# A nanobody interface on a PIN domain protein

The target was a PIN domain-containing protein from a Verrucomicrobiales bacterium, possibly one domain of a longer chain. The site was a largely helical surface with adjoining loops, and the binder was a 122-residue nanobody.

Target sequence: MKTAIDSSVLWCLIKRQPGFESWQQVLWRAGQDGELVVCPIVFAEISPAFTSANHTLQNLLKIGVRYEQLEPTSAYLAGEIHTAYRQAGGPRTNILPDFLIAAHARRQADRLAAVDRGYLRHFFPDLPVLAP

Starting nanobody: QVQLQESGGGLVQAGGSLRLSCAAAGRTDSLYTMGWFRQAPGKEREFVGTMFLDYGGTYYADSVKGRFIISRDNAKNTVYLQMNSLKPEDTAVYYCAASDSLLGSRSGLKYWGQGTQVTVSS

All structures and binding outcomes here were computed, not measured. Numbering runs sequentially along each chain, without an antibody numbering scheme.

In the starting design, binder T33, F47, T50 and F52 surrounded target W28. CDR2 also reached target R16, F20 and E21, while binder L102 and L103 in CDR3 lay against target Q24 and I63. Each mutation was made in the best design so far and compared with it.

## The flanks of CDR3

For D100T, the predicted binding outlook was positive, and the mutation was kept. Aspartate and threonine alike only grazed target K62. The contacts do not explain why giving up a negative charge near a lysine helped.

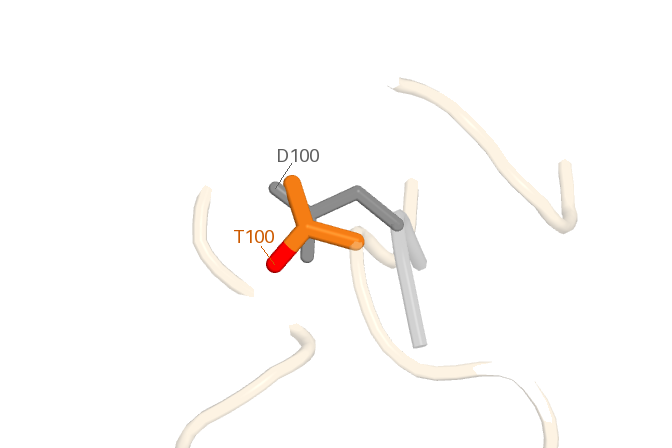
D100T, with no target residue near enough to draw; close-ups show the old side chain in gray, the new in orange and target residues in blue. In every panel, a dashed line is a polar contact in that particular model; only those that persist from model to model count as bonds in the text.

Swapping in S107G was predicted to leave a weaker binder, so serine stayed. Neither residue made lasting contact with the target. Glycine may have loosened the loop, since it allows more backbone conformations.

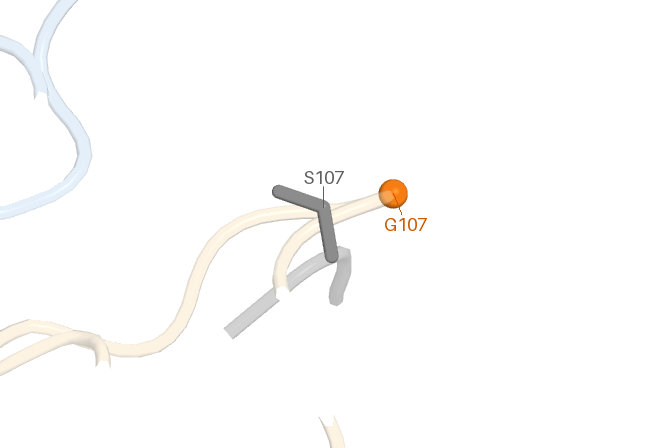
S107G, with no target residue within drawing range.

## Around target W28

With F52I, the nanobody was expected to bind far less tightly, and the mutation was dropped. The CDR2 phenylalanine had rested against target Q24, Q25 and W28, whereas the variant could not be placed reliably. A branched aliphatic side chain probably could not replace the broad, flat ring.

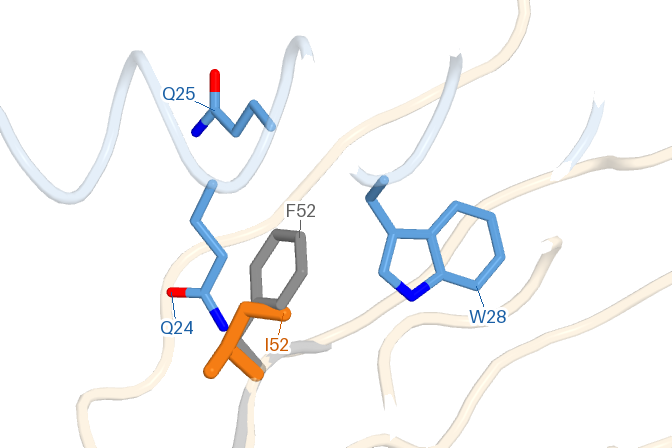
F52I overlaid on the earlier design's pose, with target Q24, Q25 and W28.

Against the best design so far, T33S was predicted to bind better and was carried forward. This CDR1 position still touched target W28 without its methyl group. Binder framework residue F37 now met target Q32, and binder Y55 hydrogen-bonded to target Q24. Hydrogen bonds from binder Y59 to target R29 and from binder S101 to the target I63 backbone disappeared. The smaller residue may have let the surfaces settle together differently.

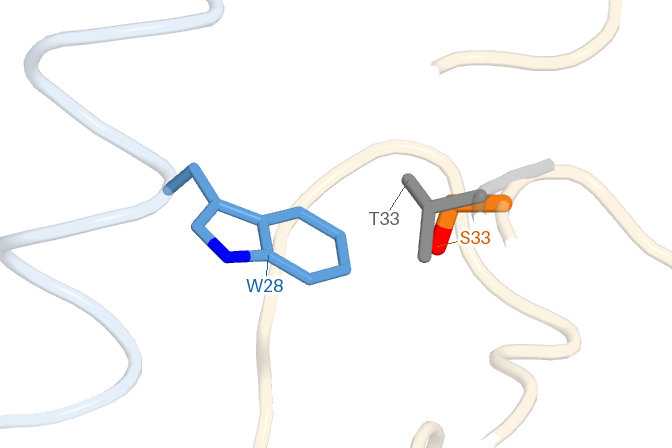
T33S beside target W28.

The computed outlook for S33N was strongly negative, and serine remained. Asparagine also touched target W28, but the new F37 and Y55 interactions were lost, as was the hydrogen bond from the binder L102 backbone to target Q24. Binder Y32 gained contact with target K62 and S101 recovered its hydrogen bond, without compensating. Serine's advantage over both threonine and asparagine suggested limited room here.

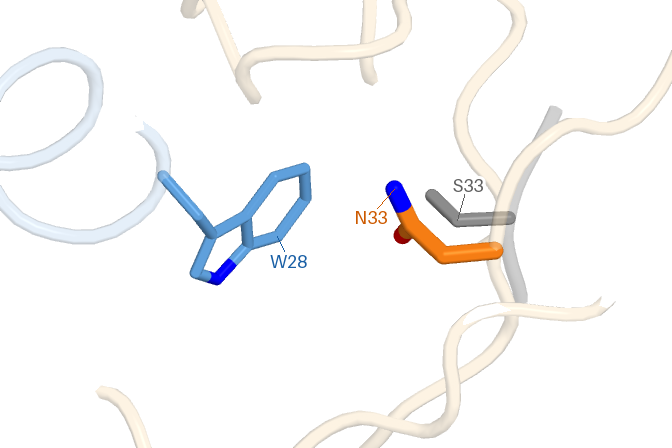
S33N next to target W28.

## The target's nonpolar patches and their borders

Introducing Y55G gave a weaker predicted binder, which was set aside. The CDR2 tyrosine had covered target F20 and E21 and hydrogen-bonded to Q24, whereas glycine merely brushed the area. Hydrogen bonds formed elsewhere, but binder S33 and S99 lost contact with target W28, and F37 with target Q32. Removing the ring apparently disturbed packing well beyond its own position.

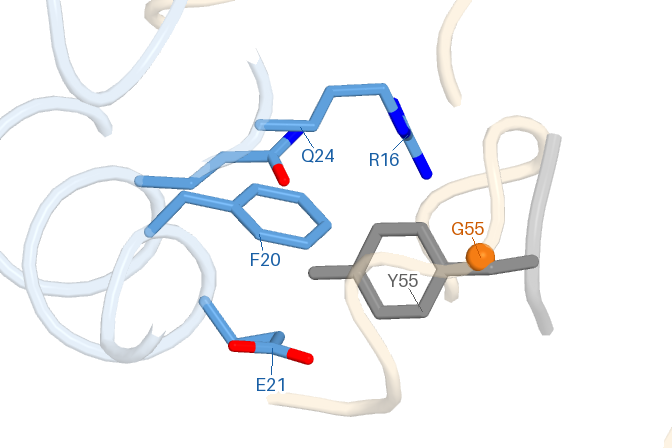
Y55G with target R16, F20, E21 and Q24.

With L103Y, binding was expected to be far weaker, so leucine was retained. It had nestled among target L13, Q24, L27, L36 and I63, with a main-chain hydrogen bond to I63. The tyrosine variant yielded no dependable binding arrangement. Its longer, rigid side chain and polar tip probably suited this mostly aliphatic pocket poorly.

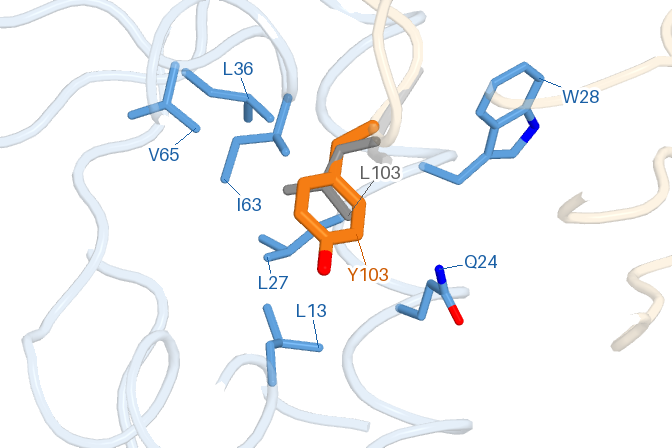
L103Y among target L13, Q24, L27, W28, L36, I63 and V65.

Relative to the best design so far, Y55L bound worse in the prediction and was discarded. Leucine preserved the contacts with target F20 and E21, and binder L102 gained contact with F20, but the hydrogen bond to target Q24 went with the tyrosine. Nonpolar bulk alone seemed an incomplete substitute.

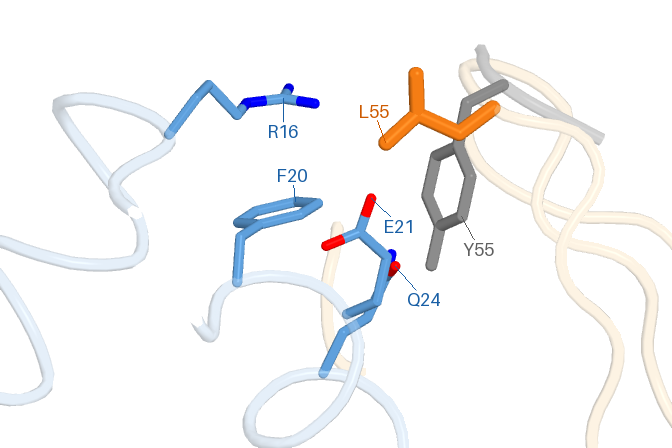
Y55L with target R16, F20, E21 and Q24.

The predicted outlook for S101A was sharply negative, and it was not kept. Both residues only skimmed the target around K62, I63 and G64. Nevertheless, the main-chain hydrogen bond between binder L102 and target K62 vanished, along with the contacts of binder F37 with target Q32 and binder L109 with target W28. The hydroxyl may have helped hold CDR3 in shape.

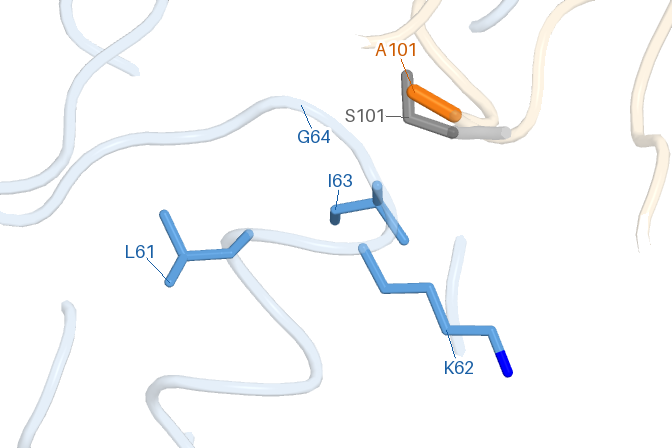
S101A alongside target L61, K62, I63 and G64.

Swapping in S101T made a stronger predicted binder, which became the best design so far. Threonine sat firmly against target K62 and G64, where serine had made only glancing contact. It plausibly preserved the role of the hydroxyl that alanine lacked, while its methyl group filled spare space.

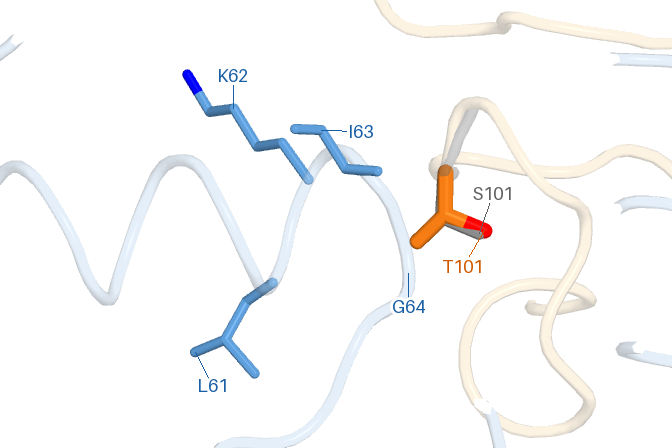
S101T alongside target L61, K62, I63 and G64.

With D54E, the nanobody was expected to bind more tightly, and the mutation was adopted. Both acidic residues formed a salt bridge from CDR2 to target R16, and binder L102 lost its packing against target Q24. Glutamate's extra methylene may have eased the reach to the arginine, although the contacts did not establish this.

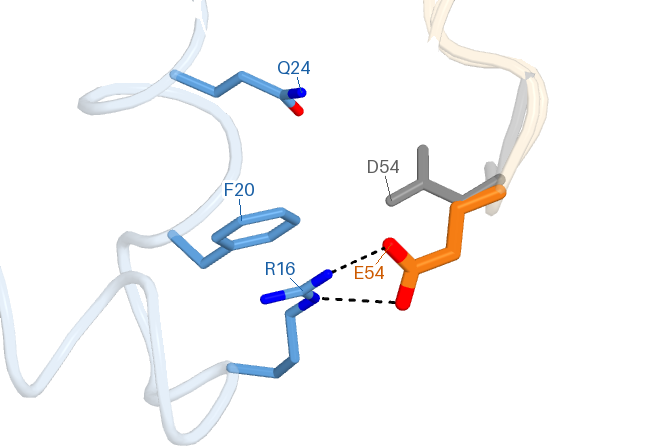
D54E with target R16, F20 and Q24.

Compared with the best design so far, L102I was predicted to bind worse, so leucine stayed. Isoleucine kept the backbone hydrogen bonds to target Q24 and K62 and the contact with I63, but exchanged target L13 and F20 for packing against Q24. Branching nearer the backbone probably left it less able to reach those hydrophobic residues.

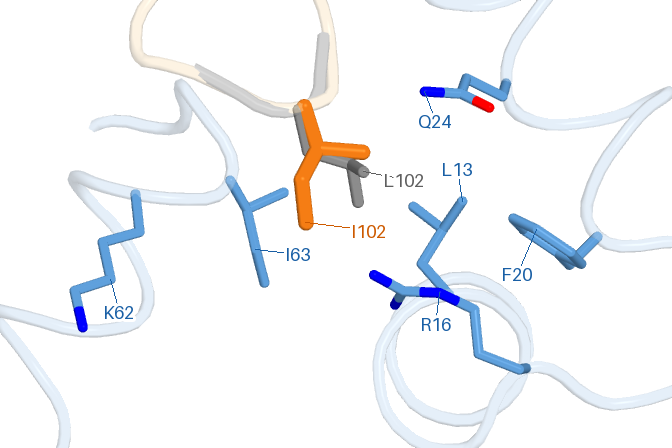
L102I with target L13, R16, F20, Q24, K62 and I63.

## CDR3 beside target Q32

For R106N, the predicted outlook was neutral, and arginine was left in place. Its hydrogen bond to the target Q32 backbone was lost, and asparagine found no stable partner. Binder S105 shifted from target G64 to G31 and L36, L102 regained packing against target Q24, and S33 and S99 lost target W28. Either these changes balanced or the arginine's bond contributed little.

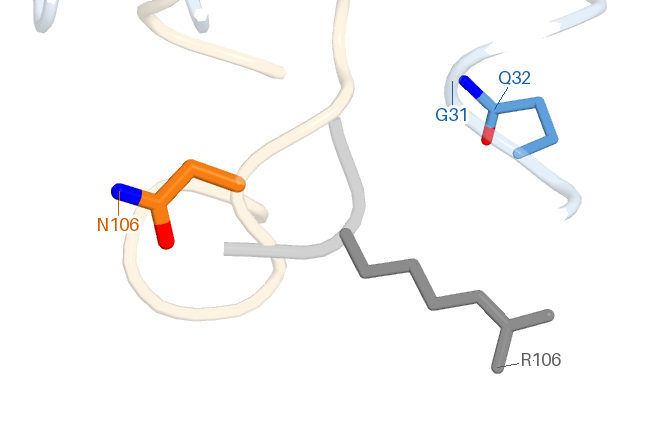
R106N near target G31 and Q32.

Introducing G104W was predicted to leave a much weaker binder, and glycine remained. Its backbone had hydrogen-bonded to target Q32, but the tryptophan variant had no trustworthy placement. The large ring may have crowded the target, or the loop may have needed a backbone shape that favors glycine.

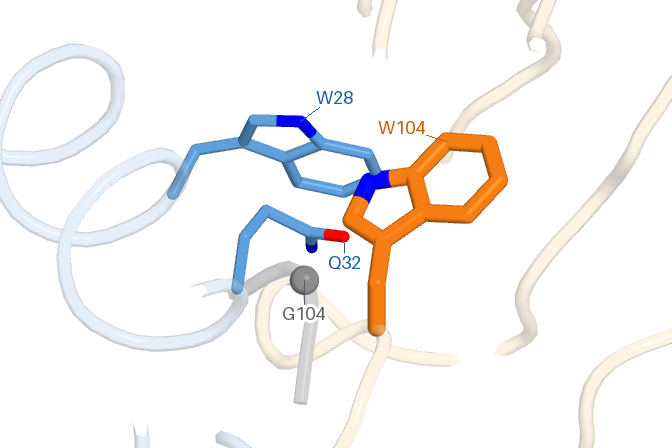
G104W superposed on the earlier design's pose, with target W28 and Q32.

## Tyrosines in CDR2 and CDR1

With Y55P, the nanobody was expected to bind less tightly, and the mutation was dropped. By now tyrosine's steady contact was with target F20 alone. Proline touched both F20 and E21, but binder E54 lost its salt bridge to target R16, and the L102 backbone lost its hydrogen bond to target Q24. Proline's constrained backbone may have displaced the neighboring glutamate.

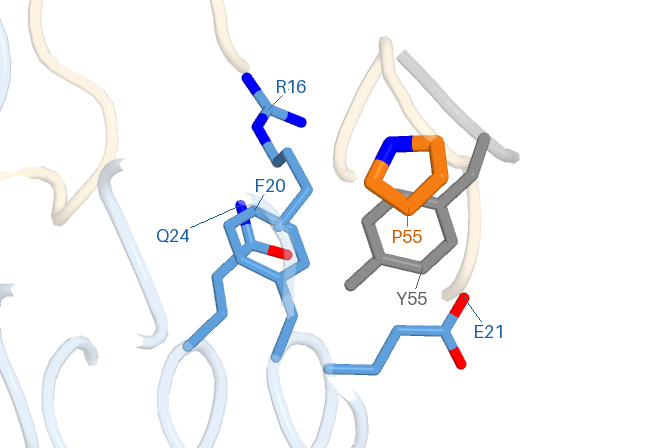
Y55P with target R16, F20, E21 and Q24.

Against the best design so far, Y32V was predicted to bind far worse and was not retained. Tyrosine had only lightly touched target K62, valine made no lasting contact, and binder L102 regained packing against target Q24. These small changes did not explain so large an effect; the ring may have supported the binder's own loops.

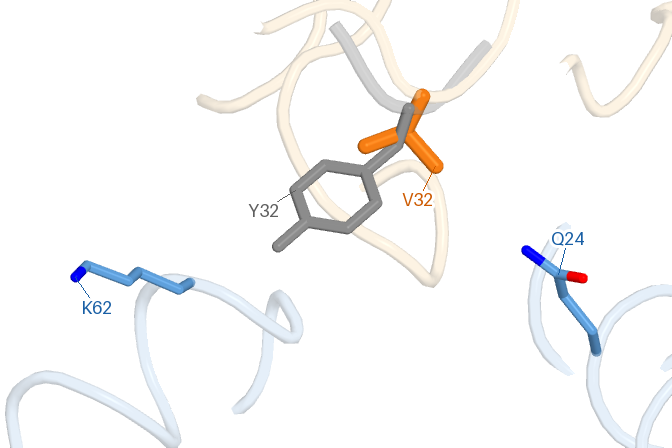
Y32V near target Q24 and K62.

## What the predictions favor at this site

The best design overall carried T33S + D54E + D100T + S101T. Its interface was modelled with confidence, and its predicted binding was far better than that of the starting design.

Final nanobody: QVQLQESGGGLVQAGGSLRLSCAAAGRTDSLYSMGWFRQAPGKEREFVGTMFLEYGGTYYADSVKGRFIISRDNAKNTVYLQMNSLKPEDTAVYYCAASTTLLGSRSGLKYWGQGTQVTVSS

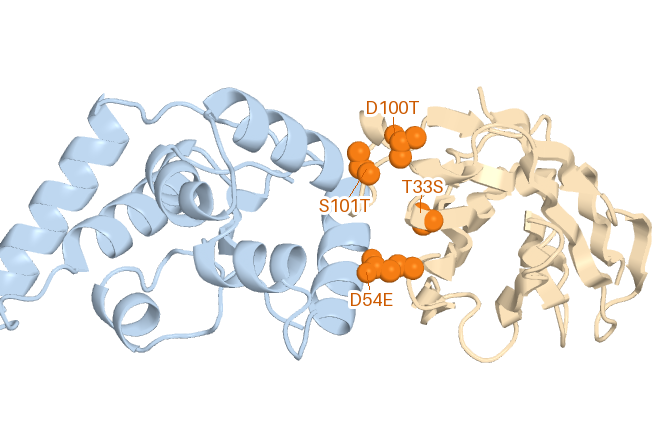
The final complex, with the target in pale blue, the binder in pale orange and side chains that differ from the start as orange spheres.

The predictions favored surrounding target W28 with a small serine at binder position 33 and an aromatic F52, accompanied by the untested F47, T50, Y59, S99 and L109. In CDR3, they favored leucines at 102 and 103 against the hydrophobic surface around target L13 and I63, with main-chain hydrogen bonds to target K62 and I63. Beside these, position 101 did best with the small, hydroxyl-bearing threonine, and 104 with glycine. In CDR2, glutamate at 54 suited target R16, and tyrosine at 55 outperformed every replacement tried against target F20.

Away from the close contacts, the predictions preferred Y32, T100 and S107, while position 106 tolerated asparagine. They argued most strongly against extra bulk at 33, 103 and 104, replacing the rings at 32 and 52 with branched aliphatic side chains, and removing the hydroxyl at 101.